# Side-chain replacements in a minibinder against a DUF6968 protein

The target is a DUF6968 domain-containing protein from Gammaproteobacteria.

Target sequence: MMPKIEEVRDIIATRELVYISSSGEREKATIEIGKPYQIENEAYVCPYRVGSLSYEHIYGSVGIDSFQALELSLKTMEAELIYWVRKKGGSFEFLGEPGTGLEKNA

Starting binder sequence: MKKIVKVLIRIVAQQVDKVIDLISEKNTDKRLKKLLKEVKKLVKKLKKEAKEYEGGDGSDSKEVKALYKVFQLQLETIIYILEMFLDAA

Co-folded model of the target and the binder:
């Protein structure tokens, strides 16, 4: 059973990115990590949001404890940013450099 | 019991890494479909193994079932990501 998450209420970390569209338009994008919380079966969910004024995905990875949920959510968040680029085109910059800073070799 | 949890943690981490690698490359749809089938097989295997504990009344059986359910949910998240990418193609 996949949890349905409508919003990230207790934000514990954020990062601001610049999303550059395929036409060269620049807009602020934000990634947010929320406080892991317990659900049934002793599982933890670490909610997250990736979005801008024109895009939004909210989800969360499940873990056996809050650490694993957080660890997995950082990775699934990276996947969500890759999906954003695949679906909409464009690219991200973080601190003026290409990428999001979440990449494995960053 | 602690060994199986560590094995399952490593398996999930390996699948997530495979997904990240594949979605970062171009023209990987065949490999994404293959990985999707493999992860679905893992979910079926975990469900079968969890059933071995459903009839048990031992002190640890509820804990083990809960752990298997968590790993099933983690693999279902991986399936969600894979299907999302395959639908966008």
């Amino acid at each position: 059973m996949m949890p349905k998450i409508e919003e990230v209420r207790d934000i514990i970390a954020t990062r601001e990115l610049v999303y550059i569209s395929s036409s060269g338009e620049r807009e602020k994008a934000t990634i947010e990590i929320g406080k892991p919380y317990q659900i049934e079966n002793e599982a933890y969910v670490c909610p997250y949001r990736v979005g801008s004024l024109s895009y939004e995905h909210i989800y969360g990875s499940v873990g056996i404890d809050s650490f694993q949920a957080l660890e997995l959510s950082l990775k699934t968040m990276e996947a969500e940013l890759i999906y954003w680029v695949r679906k909409k085109g464009g690219s991200f910059e973080f601190l003026g450099e290409p990428g999001t800073g979440l990449e494995k070799n960053a | 019991m602690k060994k199986i949890v560590k094995v399952l943690i490593r398996i999930v981490a390996q699948q997530v890494d495979k997904v990240i690698d594949l979605i970062s490359e171009k023209n990987t749809d065949k490999r994404l479909k293959k990985l999707l089938k493999e992860v679905k097989k893992l979910v079926k295997k975990l469900k079968k193994e969890a059933k071995e504990y459903e009839g048990g009344d031992g002190s640890d059986s509820k804990e083990v079932k809960a752990l298997y359910k968590v790993f099933q949910l983690q693999l279902e998240t991986i399936i969600y990501i894979l299907e999302m990418f395959l639908d966008a193609a």

All structures and effects on binding described here are computed predictions, not laboratory measurements.

## Ala66→Leu + Lys69→Gly + Glu76→Pro

These replacements make predicted binding much weaker than that of the reference, the best design so far (here the starting binder). The three positions only graze the target, but binder Val70 loses its packing against target Ala43 and Gly63. Glycine and proline both disfavor helices and may unsettle binder helix 3.

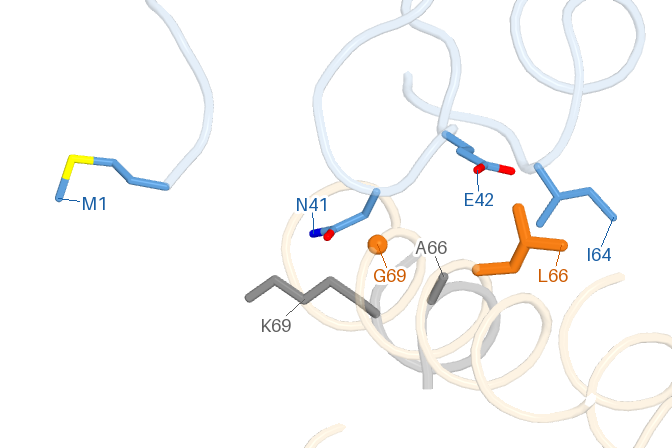
Ala66→Leu + Lys69→Gly near target Met1, Asn41 and Ile64, with old side chains gray, new ones orange and target residues blue. These views use one predicted model apiece and draw its polar contacts as dashes; the text follows the consensus of the predictions, so the two can differ.

## Ile9→His + Leu32→Gln + Val70→Tyr

Of the reference and this mutant, the better predicted binder is the reference, by far. Binder residue 9 moves from target Ile64 to Gln68, and residue 70 keeps target Ala43 and Ile64 but loses Gly63. Tyrosine may be too bulky here, and the two polar replacements may weaken the binder's fold.

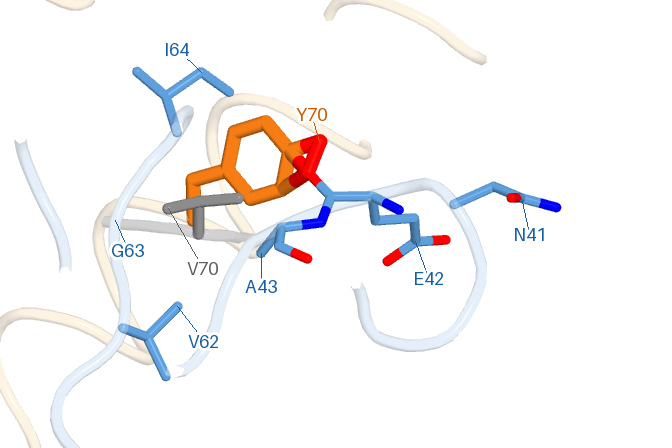
Val70→Tyr near target Ala43, Gly63 and Ile64.

## Ile20→Val + Asp21→Ser + Phe71→Met

This mutant is predicted to be a worse binder. The shorter binder Val20 only brushes target Ala79, Ser21 cannot keep the salt bridge to target Lys104, and Met71 leaves target Ile64. The cost may be shared among these losses.

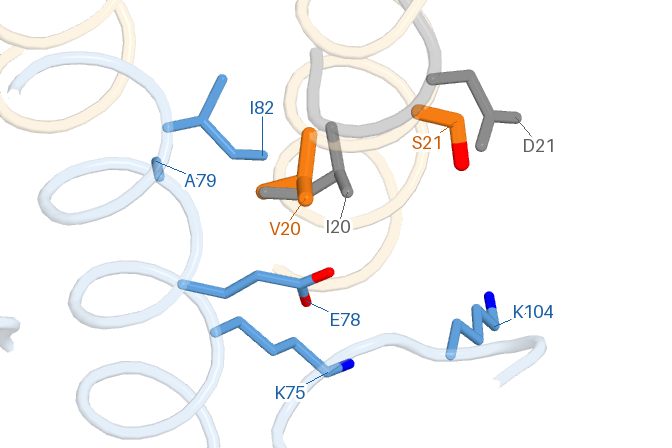
Ile20→Val + Asp21→Ser near target Ala79 and Lys104.

## Val12→Leu + Leu73→Lys + Ile81→Met

With these replacements, modelled binding gets worse. Binder Leu12 gains packing against target Leu72, but Lys73 gives up target Met1 and Val62, and Met81 keeps target Thr76 while losing Ala79. A charge facing the nonpolar target Val62 is a plausible liability.

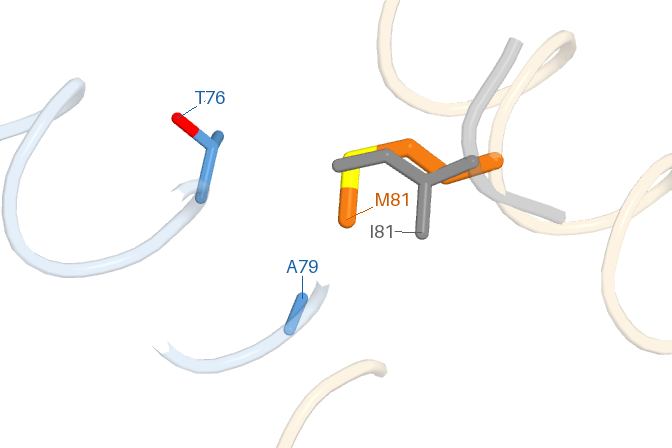
Ile81→Met near target Thr76 and Ala79.

## Ile9→Leu + Ala66→Gly + Glu76→Phe

Taken together, these replacements appear to disfavor binding in the prediction. Binder Leu9 still rests on target Ile64, while Phe76 has no lasting contact and binder Leu73 loses target Met1. These small changes explain little, though glycine may loosen helix 3.

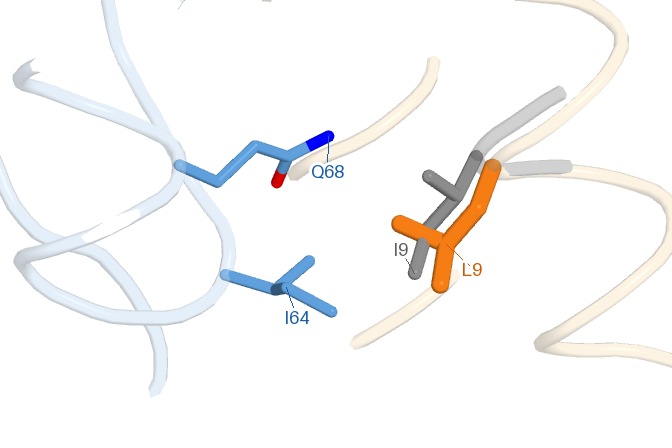
Ile9→Leu near target Ile64 and Gln68.

## Ile20→Thr + Phe71→Tyr + Tyr80→Leu

Predicted affinity following these replacements decreases sharply. In the reference, binder Ile20, Phe71 and Tyr80 lie against target Ala79, Ile64 and Tyr59, respectively. The mutant cannot be placed reliably on the target, so no new contacts are available to explain the loss.

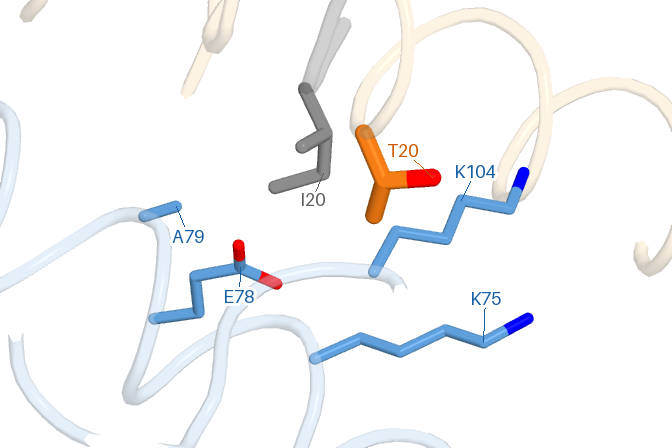
Ile20→Thr with target Lys75, Glu78 and Ala79.

## Ile23→Ser + Tyr80→Phe + Met84→Gln

This combination makes computed binding much weaker. Binder Phe80 keeps target Tyr59, and Gln84 keeps target Tyr83 while adding a hydrogen bond to His57. Binder Ser23, however, lacks isoleucine's packing against target Ala79 and Ile82, and that lost nonpolar cover may outweigh the new bond.

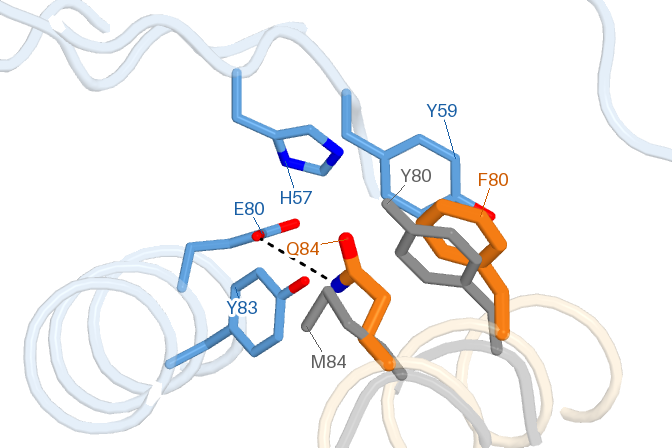
Tyr80→Phe + Met84→Gln near target His57, Tyr59 and Tyr83.

## Val12→Tyr + Ile20→Pro + Asp29→Thr

Between this mutant and the reference, the prediction favors the reference. None of the new residues holds a contact, whereas binder Ile20 sits against target Ala79 in the reference. Proline probably also distorts binder helix 1.

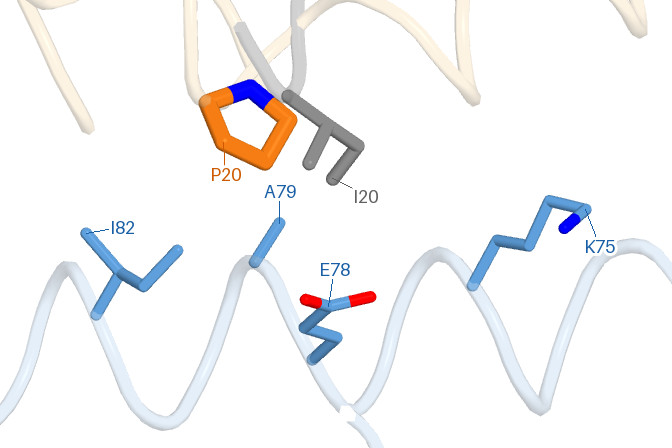
Ile20→Pro near target Lys75, Ala79 and Ile82.

## Ile20→Tyr + Thr77→Leu + Phe85→Leu

This set is expected to give a worse binder. Binder Leu77 adds target Val62, Leu85 loses target Arg86, and residue 20 shifts from target Ala79 to Leu72 and Lys75. Binder Ile9 and Val16 lose their packing, suggesting that the large tyrosine displaces helix 1.

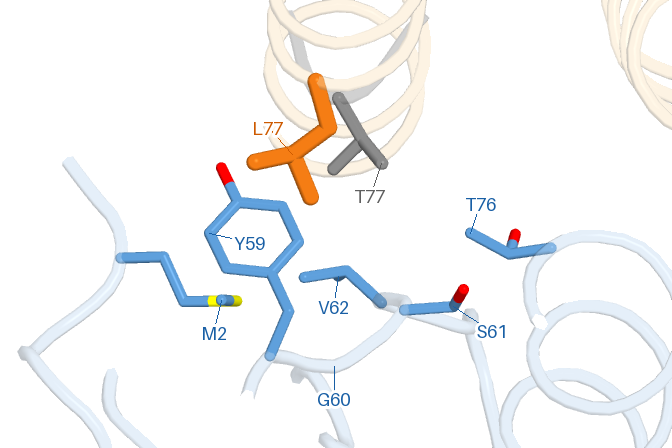
Thr77→Leu near target Tyr59 and Val62.

## Ile20→Asn + Asp21→Thr + Gln74→Ile

Here, predicted binding gets much worse. Binder Gln74 hydrogen-bonds to the target's Val62 backbone and Gln68; isoleucine packs against target Val62 and Gly63 but its side chain can make neither bond. Binder residues 20 and 21 also lose target Ala79 and Lys104, so no single cause is isolated.

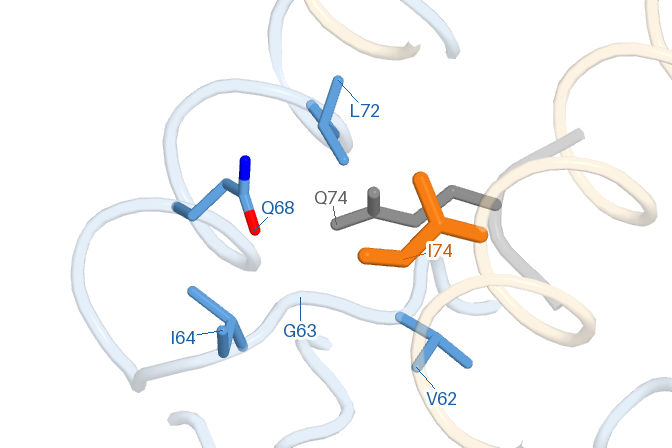
Gln74→Ile near target Val62, Gly63 and Gln68.

## Val16→Asp + Lys69→Ala + Leu73→Phe

As a group, these replacements appear to strongly disfavor modelled binding. Binder Phe73 reaches further than leucine, adding target Met2 and Ile39. Binder Asp16 loses valine's packing against target Lys75 and forms no salt bridge with it, which suggests that this position needs a nonpolar partner for the lysine's hydrocarbon stem.

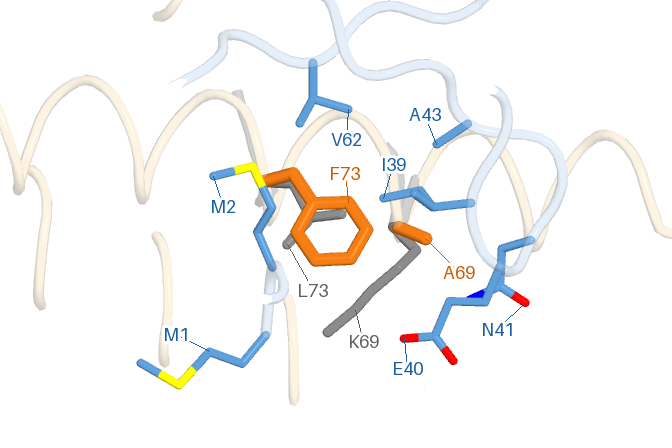
Lys69→Ala + Leu73→Phe near target Met1, Met2, Ile39 and Val62.

## Ser24→Arg + Val70→Ile + Asp87→Glu

Relative to the reference, predicted affinity increases greatly. Where binder Ser24 only grazes target Ile82, Arg24 packs against it and forms a salt bridge with target Glu78, using both its long stem and its charged tip. Binder Ile70 keeps target Ala43 and Ile64, Glu87 brushes target Tyr83, and binder Ala13 and Asp17 gain packing against target Lys75. Arginine is a plausible contributor but is not tested alone. All three replacements carry forward into the new reference.

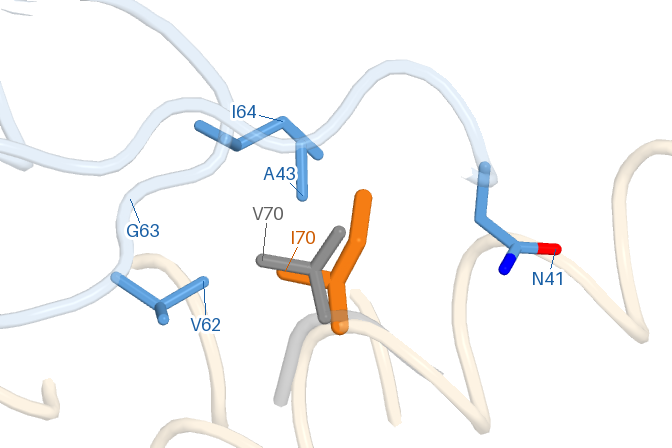
Val70→Ile near target Ala43 and Ile64.

## Asp21→Val + Tyr80→Leu + Phe85→Ala

These replacements make predicted binding much weaker. Binder Val21 loses the salt bridge to target Lys104, and Leu80 keeps target Tyr59 but not Glu80. Binder Ala85 makes a backbone hydrogen bond to target Arg86, yet seems too small to replace phenylalanine's cover of target Ala79, Ile82 and Tyr83.

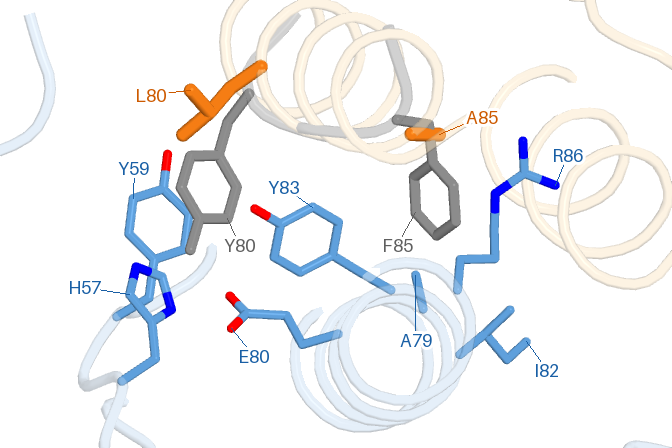
Tyr80→Leu + Phe85→Ala near target Tyr59, Glu80, Tyr83 and Arg86.

## Ala66→Thr + Thr77→Leu + Tyr80→Leu

Of this mutant and the reference, the reference is predicted to bind far better. Binder Thr77 and Tyr80 both lean on target Tyr59 in the reference. The mutant docks differently, with none of its new residues in stable contact, so the two leucines may together fit that surface poorly.

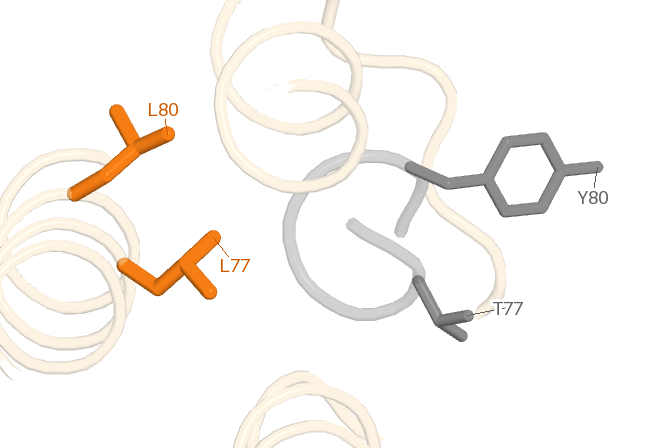
Thr77→Leu + Tyr80→Leu, with the old binder laid onto the new pose and no target residue close enough to draw.

## Leu73→Ala + Glu76→Gln + Phe85→Gln

This mutant is predicted to be a better binder. Binder Ala73 still reaches target Val62, and Gln76 settles against target Met2, which glutamate only brushes. Binder Gln85 covers less than phenylalanine but keeps target Tyr83 and hydrogen-bonds to the target's Ala79 backbone. Binder Asp29 also gains a salt bridge to target Arg86. These polar contacts may more than repay the lost packing, though credit cannot be divided. The mutant becomes the reference.

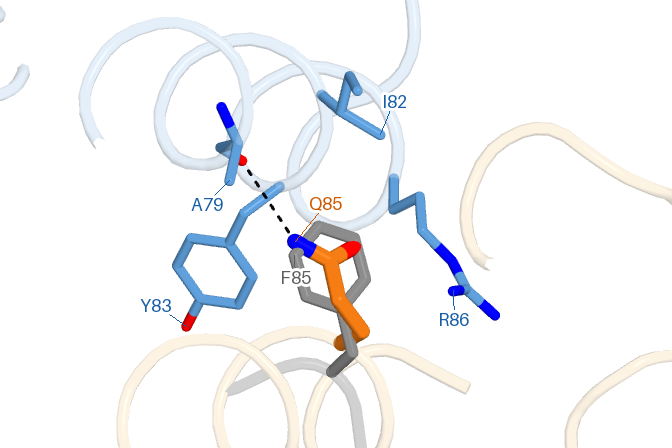
Phe85→Gln near target Ala79, Tyr83 and Arg86.

## Lys34→Ala + Ala66→Asn + Tyr80→Met

With this combination, computed binding stays about where it is, and the reference is retained. Binder residue 34 has no lasting contact either way, and Asn66 adds a hydrogen bond to target Asn41. Binder Met80 keeps target Tyr59 but loses Thr76 and Glu80. Either those contacts are dispensable or the gains and losses cancel.

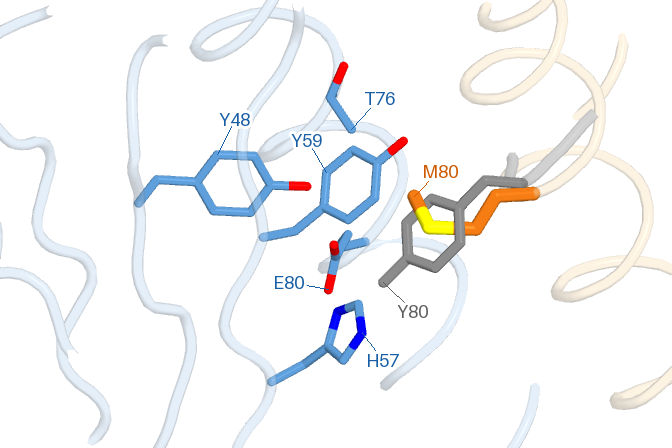
Tyr80→Met near target Tyr59, Thr76 and Glu80.

## Ala13→Lys + Val16→Phe + Tyr80→Met

Taken as a set, these replacements appear to disfavor predicted binding. Binder Lys13 loses alanine's fit against target Glu71 and Lys75, while Phe16 adds target Leu72 as binder Val12 loses it. Binder Met80 again keeps only target Tyr59. Since it is tolerated in the preceding mutant, crowding or charge repulsion along helix 1 is the likelier cause.

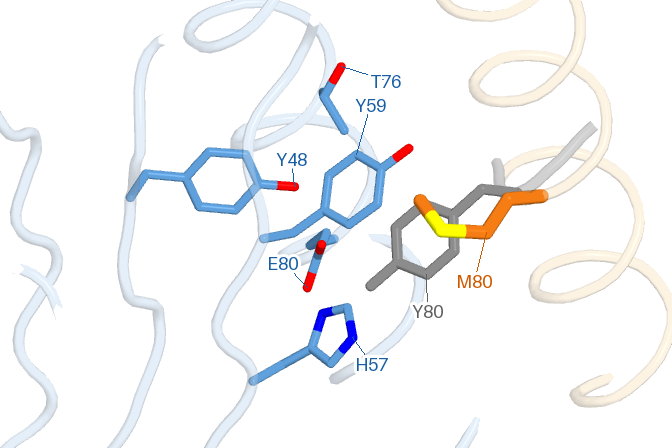
Tyr80→Met with target Tyr48, His57 and Tyr59.

## Ile23→Val + Ala73→His + Ala88→Ser

Modelled affinity after these replacements decreases greatly. Binder Val23 keeps target Ile82, His73 trades target Val62 for Met1, and Ser88 loses target Lys87. The distant binder Ala13 also loses target Glu71 and Lys75, so the bulkier histidine may shift the whole interface.

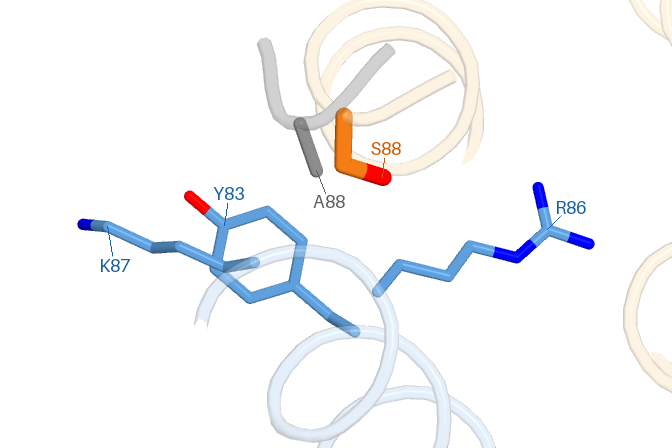
Ala88→Ser near target Tyr83, Arg86 and Lys87.

## The final design and the target's preferences

The best design carries Ser24→Arg + Val70→Ile + Leu73→Ala + Glu76→Gln + Phe85→Gln + Asp87→Glu. It is predicted to bind far better than the starting binder, with a confidently modelled interface.

Final binder sequence: MKKIVKVLIRIVAQQVDKVIDLIREKNTDKRLKKLLKEVKKLVKKLKKEAKEYEGGDGSDSKEVKALYKIFQAQLQTIIYILEMQLEAA

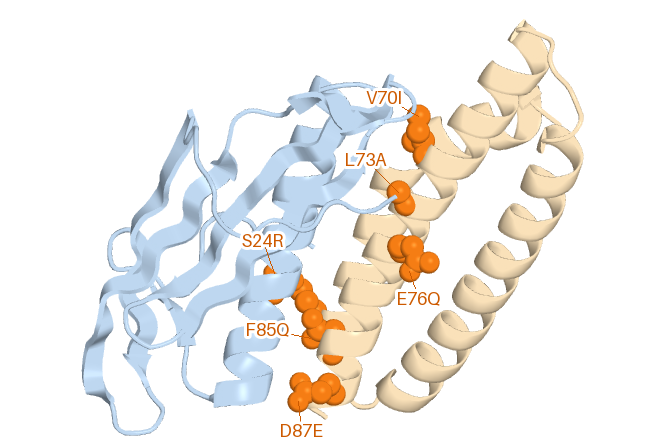
The final complex, with the target pale blue, the binder pale orange and side chains that differ from the start as orange spheres.

The predictions favor an interface carried by binder helices 1 and 3, although preferences at single positions are inferred from grouped replacements. On helix 1, they favor compact nonpolar residues at 13, 16 and 20 around target Lys75, and isoleucine at 23 against target Ile82. Complementary charges accompany this packing: binder Asp17, Arg24 and, on helix 2, Asp29 pair with target Lys75, Glu78 and Arg86, respectively.

On helix 3, they favor a branched aliphatic residue at 70 against target Ala43 and Ile64, and a nonpolar one at 73 against target Val62, where alanine suffices. Glutamines at 74 and 85 bond to the target's backbone. Binder Thr77 and a tyrosine or possibly methionine at 80 cover target Tyr59, while binder Ile81, Met84 and Ala88 follow the target helix from Thr76 to Lys87.

The predictions disfavor mutants with glycine or proline inside the helices, charges at binder positions 13, 16 or 73, rings at 70 or 73, leucine at 77 or 80, or any of the replacements tried for binder Ile20, Asp21 and Ile23.